The binder covered a largely hydrophobic surface of human SET domain-containing protein 9 (SETD9). It comprised a pair of neighbouring phenylalanines, a helix bearing aliphatic and basic side chains, and a loop tyrosine. The binder itself was an 84-residue minibinder.

Target sequence: MPGRLLRGLWQRWRRYKYRFVPWIALNLSHNPRTLRYVPEESKDKVISDEDVLGTLLKVFQALFLNDFNKQSEILSMLPESVKSKYQDLLAVEHQGVKLLENRHQQQSTFKPEEILYKTLGFSVAQATSSLISAGKGVFVTKGLVPKGAVVSMYPGTVYQKYEPIFFQSIGNPFIFRCLDGVLIDGNDKGISKVVYRSCNGRDRLGPLKMSDSTWLTSEIHNPLAVGQYVNNCSNDRAANVCYQEFDVPAVFPIELKQYLPNIAYSYDKQSPLRCVVLVALRDINQGEELFSNYYTIVS

Starting binder sequence: SKVRVTIEGSDPEKVREIVDRAVEIAEELGGEVVIRIEITGDKLKVYIVVEGLSEEDAKRLAEEIRKIAEELGVKVEVKIKPEK

The predicted pose of the binder on its target:
């Protein structure tokens, strides 16, 4: 490569071409070209889709109930079949002004990470990585993570394999490529952040959110939605989590969708929403940093 | 006031720079930003809508975007509409 200037221009050209190349051509299963991907042999699932779904529903239900006073407006807009699940709590909430004055039925205001601990027996959070130059990482902050537990989710805007990912891909280390070519842009800054929020606003039904946008902020409501900061394993740091792909089923409770940290770029909804969870490969002790095994095709 | 921005160009670094700056200013002013990115032929088109700005702030945003676009030689269209 001639000179530093020409190398810089060549790098810009490489990034530029991916913005104008149709994603169908780049998403062919025979030619992976994402910043993060896992090998085909990693498609073996550690736990069943039913176990993933059960864990997510358990956590999201607990988060929903923890903030129930704020949820009653959302429930009033939903079908009776949904509202009937909460009829006893809605009755108490309608009397809540008097009960709140008496301090008898005060709404619990636990932090989301406390709800995670109460629900799964452990909590995770992002912090400065134990790797000197890695920036942020994700740690087990409380409790013990058992092997096979869902420990985190990879947040971001979801692009189908035929959708182009425009200049959001330039200099973006948080793009995750699924085995079938679906992409998740987990970048919480810049244009990626605004695109996610635009899609969230597009799909919103009044006060009802169809995805979680708080992973983009300093005050996240779904404490699992930190997976984009899980660092890659190395010679000195063996992987203790793996990625597992999960399609959100059509029967997913509508009132709990507000905690899904993923949203589709296209609104046509012909495909189920793809999520990616991180699953523990072994027991993980309090204080340990999470490390996964992924490869980077372009730097 | 509502500011509508359409950016069209074939140089992705210059288009990205205008988009990044527009988003930055809009958020500093407290505006609510909506963005959509498309390809038309061999050119990028970016649609930005910023809502919730005062008339004064909307004019400031429009002036900054036009200034940056002129400096970079990128085609932009900026319209300011009062909110009803």

At the start, the target's F166 and F167 were surrounded by binder residues from helix 1 (V15, R16), strand 2 (I37, I39) and strand 3 (L44, V46). The binder's V19, V23, V33 and I35 covered the target's helical patch of I191, V194 and V195. Strand 2 also made backbone hydrogen bonds to the target's S198 and Y265, and the binder's E27 formed a salt bridge with the target's R197.

All structures and outcomes described here were predicted by computation and judged at the interface, with nothing measured. Each round made substitutions in the best binder so far, called the reference, and was compared with it.

## Round 1: R36Y, I39M, T40K, K43E and L44F

Together, R36Y, I39M, T40K, K43E and L44F were predicted to improve binding slightly, and this design became the reference. The larger F44 kept the leucine's contacts with the target's F166 and F167 and also reached its L26. R36Y removed a positive charge from beside the target's R202, although the tyrosine only grazed the target's Y265, where the arginine had packed.

M39 lay against the target's F166 as the isoleucine had, and binder positions 40 and 43 had no lasting contact. Wider hydrophobic coverage and less repulsion were both plausible contributors, but neither was tested alone.

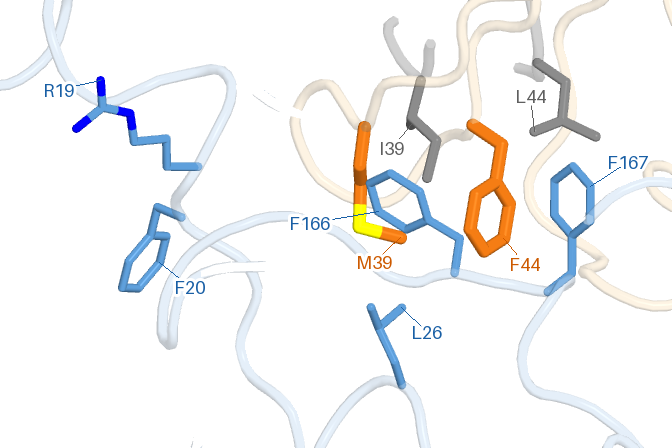
L44F and I39M are shown near the target's L26, F166 and F167, with old side chains in gray, new ones in orange and target residues in blue. In every panel, a dashed line is a polar contact in that particular model; the text follows the consensus of the predictions, so the two can differ.

## Round 2: E13W and M39Y

The pair E13W and M39Y left predicted binding about the same, so the reference stood. E13 had only brushed the target's H30 and N31, whereas W13 rested on its L26 and I170. Y39 extended the methionine's contact with F166 to the target's Y18, P164 and F167, and hydrogen-bonded to the F166 backbone.

The binder also shifted, gaining a salt bridge from its D42 to the target's K17 while its I37 left F166. A longer list of contacts did not amount to a better interface.

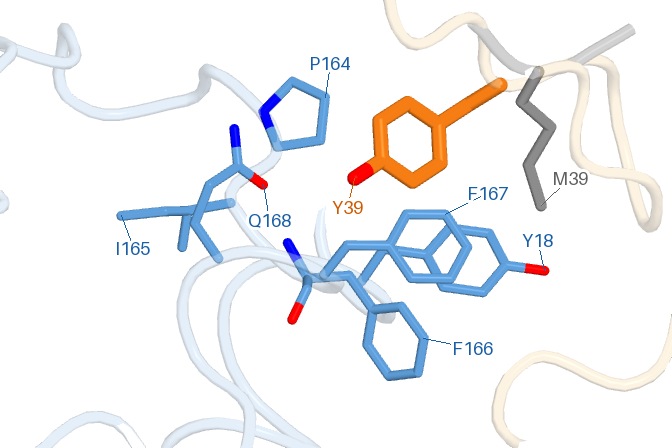
M39Y is shown among the target's Y18, P164, F166 and F167, with the old binder laid onto the new pose.

## Round 3: E13L

On its own, E13L was predicted to impair binding severely, and it was discarded. The glutamate had made only glancing contact with the target's H30 and N31, yet with leucine the binder could no longer be placed reliably on the target. So marginal a contact did not explain so large a loss.

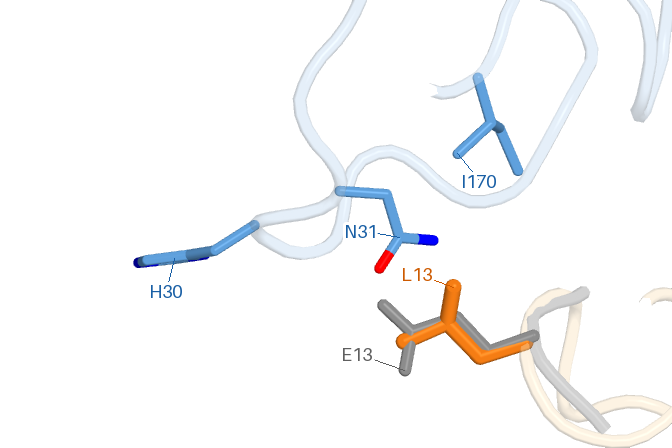
E13L is shown beside the target's H30, N31 and I170.

## Round 4: E17L

E17L made no appreciable difference to expected affinity and was not kept. Neither side chain at this helix 1 position engaged the target consistently. Contacts appeared elsewhere, including the binder's P12 against the target's W23 and a salt bridge from its E27 to the target's K193, but they brought no net advantage.

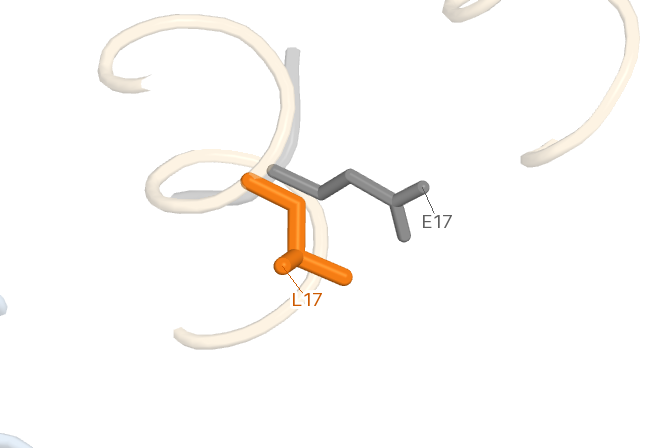
E17L is shown with no target residue near enough to be drawn.

## Round 5: E13L, V34Y and F44W

The combination of E13L, V34Y and F44W was expected to enhance affinity, and all three were carried forward. In a shifted pose, W44 retained the target's F166 and F167 and exchanged L26 for Y18 and P164, ring-shaped partners that suit a broad indole. On strand 2, Y34 leaned on the target's S198, which the valine had hardly reached. The binder's L13 and P12 now met F166 as its I37 and M39 moved off it, and its V19 lost the target's I191.

E13L had been very damaging alone, so its effect evidently depended on the accompanying substitutions, perhaps because the new pose gave it a hydrophobic partner. The gain could not be assigned to any one of the three.

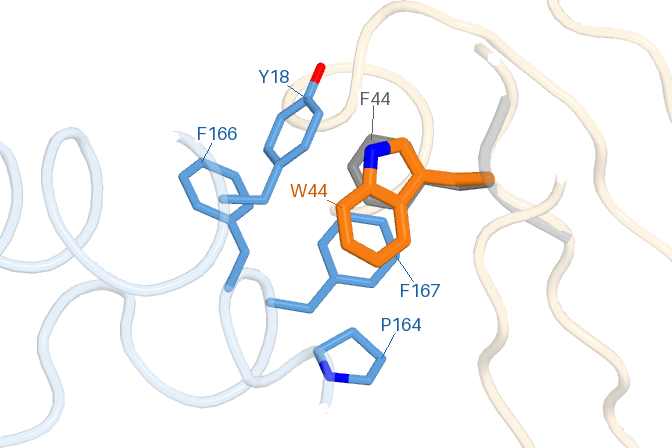
F44W is shown with the target's Y18, P164, F166 and F167, the old binder being superimposed on the new pose.

## Round 6: M39Q and E43W

With M39Q and E43W, the design was level with the reference by the score and did not replace it. M39, which by now lay against the target's Y18, gave way to a polar glutamine that only skimmed the target's P164 and F166. W43 on strand 3 found no stable partner, just as the glutamate had not.

Elsewhere the binder's L13 gained the target's L26 and H30, while its W44 lost Y18. Such gains and losses may have offset one another.

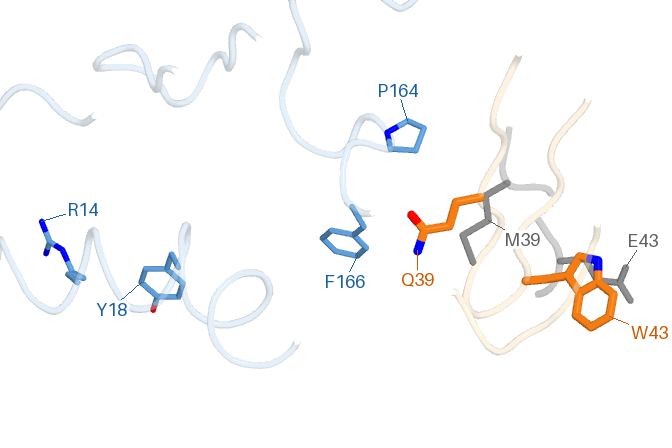
M39Q and E43W are shown with the target's R14, Y18, P164 and F166.

## Round 7: E38R and E43R

E38R with E43R was expected to reduce affinity, and the reference was retained. Neither strand position held a steady contact with the target before or after. Other contacts rearranged: despite some gains, the binder's I35 lost the target's V195, and its I37 lost the backbone hydrogen bond to Y265.

Reversing two charges made the binder considerably more positive, which may have been unfavorable near a surface carrying several basic residues. Any such effect was indirect, and the two substitutions were not separated here.

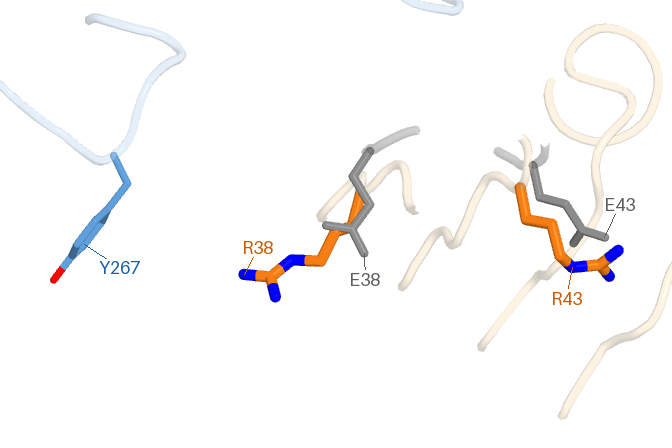
E38R and E43R are shown with the target's Y267.

## Round 8: V23I

V23I was predicted to improve binding and was adopted into the reference. The valine on helix 1 had scarcely touched the target's V194, whereas isoleucine packed against both I191 and V194. Since this was the only substitution, the credit belonged to it. The extra methylene group probably filled a small gap over the target's aliphatic patch.

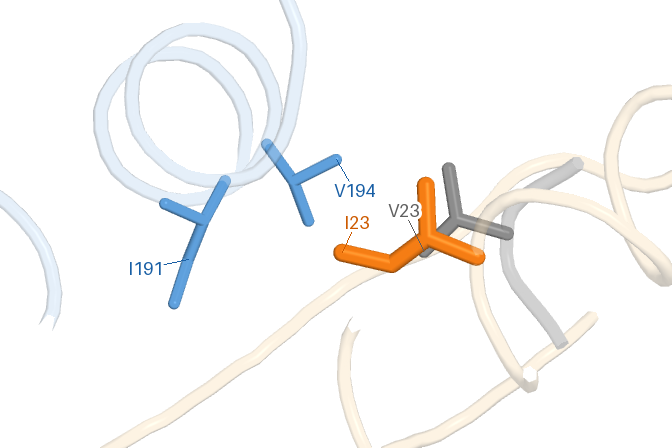
V23I is shown next to the target's I191 and V194.

## Round 9: V19I

Predicted binding was essentially unchanged by V19I, which was set aside. One helical turn from binder position 23, the isoleucine kept the valine's contact with the target's I191 and added F167. However, the binder's P12 lost F167 and its R16 lost I191, suggesting that the added bulk merely took over surface its neighbours had already covered.

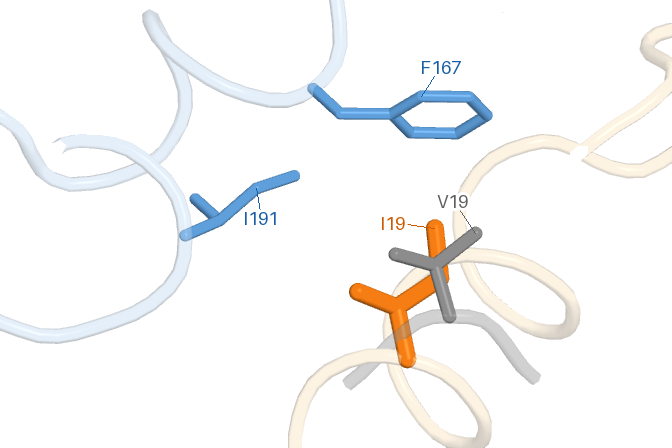
V19I is shown with the target's F167 and I191.

## Round 10: V15I

V15I was neither superior nor inferior by the score, and the reference stayed as it was. Valine and isoleucine at this helix 1 position both sat against the target's F167, so the larger residue found no new partner. A salt bridge appeared between the binder's loop residue D42 and the target's R15, without evident benefit.

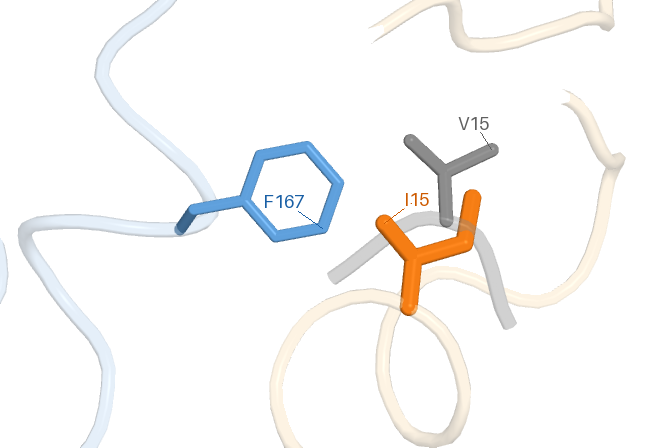
V15I is shown beside the target's F167.

## Round 11: R16W, V19W and I37W

Introducing R16W, V19W and I37W together was expected to reduce affinity greatly, and the design was dropped. In the reference, R16 had packed against the target's F167 and I191 and hydrogen-bonded to the F167 backbone. V19 had covered I191, and I37 had touched F167 while making a backbone hydrogen bond to the target's Y265.

The variant had no dependable pose from which to read new contacts. Three tryptophans probably overfilled this closely fitted centre, although the share of each was unknown.

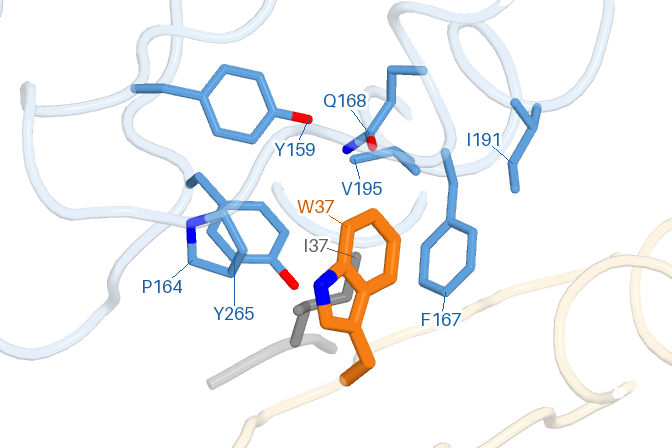
I37W is shown amid target residues including F167, I191, V195 and Y265.

## Round 12: V15I and E38R

The design carrying V15I and E38R was superior by the score and became the reference. I15 rested on the target's F167 as the valine had, and R38 on strand 2, like the glutamate, made no persistent contact. The contacts therefore did not explain the gain.

V15I alone had been neutral against the same reference, which implied that E38R helped, either by itself or jointly with I15. That also cautioned against blaming E38R alone for the loss in round 7.

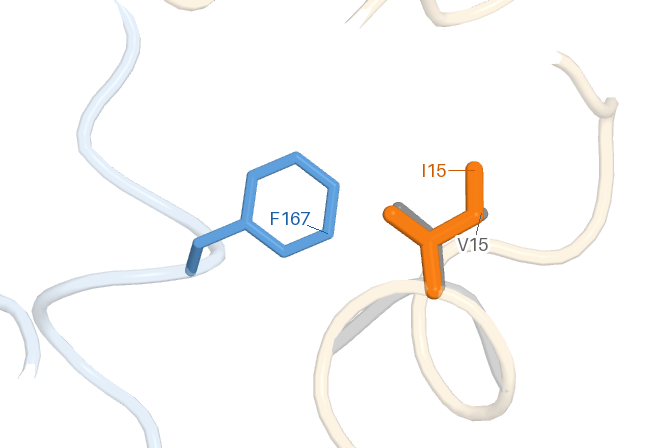
V15I is shown against the target's F167, with the old binder overlaid on the new pose.

## Round 13: S10Q

Expected affinity held about steady with S10Q, and it was not carried forward. Neither serine nor glutamine at this loop position made sustained contact with the target. Changes elsewhere went both ways: for example, the binder's E32 gained a salt bridge with the target's R197, while its V33 lost a backbone hydrogen bond to the same residue.

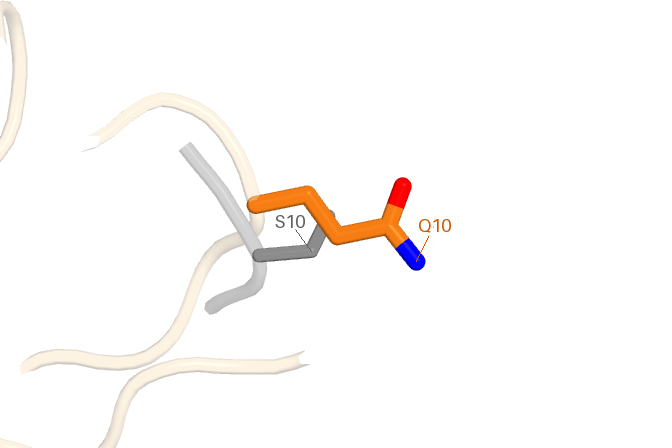
S10Q is shown without target residues, as none lay close enough.

## Round 14: I23D

I23D was far inferior by the score and was rejected. The isoleucine had covered the target's I191 and V194. Aspartate still touched V194 and formed salt bridges with the target's K193 and R197, but no longer packed against I191. The binder's R16 also lost its hold on the target's F167, and its W44 lost Y18.

Placing a carboxylate against a hydrophobic patch probably cost more in lost hydration and packing than the salt bridges returned. This agreed with the predicted preference for isoleucine over valine at the same position.

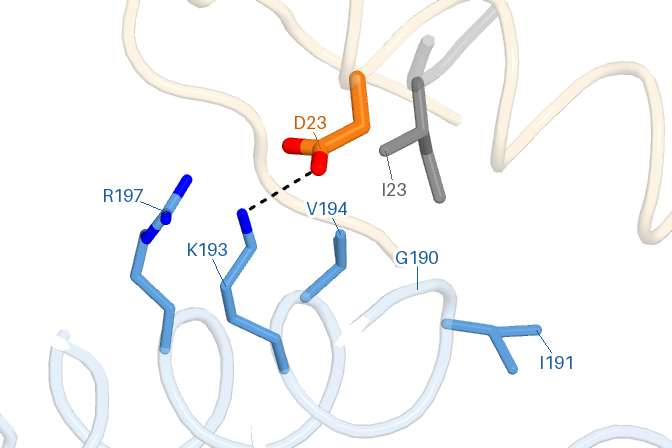
I23D is shown with the target's I191, K193, V194 and R197.

## The resulting design and its lessons

The best design came from round 12 and was predicted to bind far better than the start. It carried E13L, V15I, V23I, V34Y, R36Y, E38R, I39M, T40K, K43E and L44W.

Final binder sequence: SKVRVTIEGSDPLKIREIVDRAIEIAEELGGEVYIYIRMKGDEWKVYIVVEGLSEEDAKRLAEEIRKIAEELGVKVEVKIKPEK

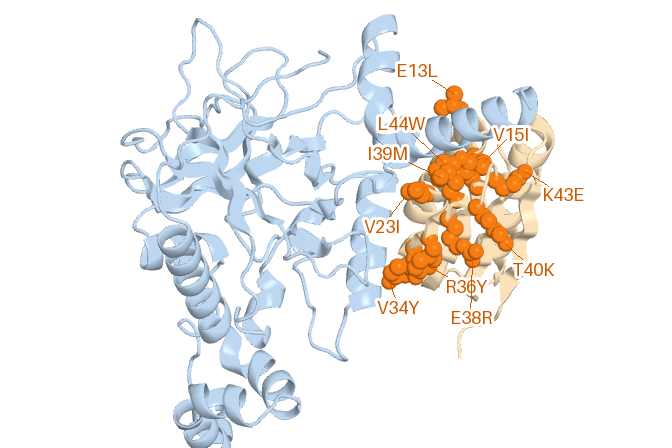
The whole final complex is shown with the target in pale blue, the binder in pale orange and side chains that differ from the start as orange spheres.

The predictions favored a binder that covered both hydrophobic patches. In the confidently modelled final interface, the binder's P12, I15, R16, I37 and W44 gathered around the target's F167, with P12 also on F166 and M39 and W44 on Y18. Aromatic residues at binder positions 34 and 44 accompanied gains, though only in combination with other substitutions.

Over the target's I191, V194 and V195, the predictions favored branched aliphatic side chains at binder positions 19, 23, 33 and 35, with the clearest evidence for isoleucine at 23. Polar contacts framed this core. The binder's R16 hydrogen-bonded to the backbone of the target's F167 and I170, and its V33 and I35 made backbone hydrogen bonds to R197 and S198, where its Y34 also packed. The binder's acidic E27 and D42 paired with the target's K193 and R14, respectively.

The binder changes to avoid were aspartate at 23, simultaneous tryptophans at 16, 19 and 37, arginines at both 38 and 43, and E13L without its accompanying substitutions. Overall, the predictions favored a close hydrophobic fit over simply adding bulk or contacts.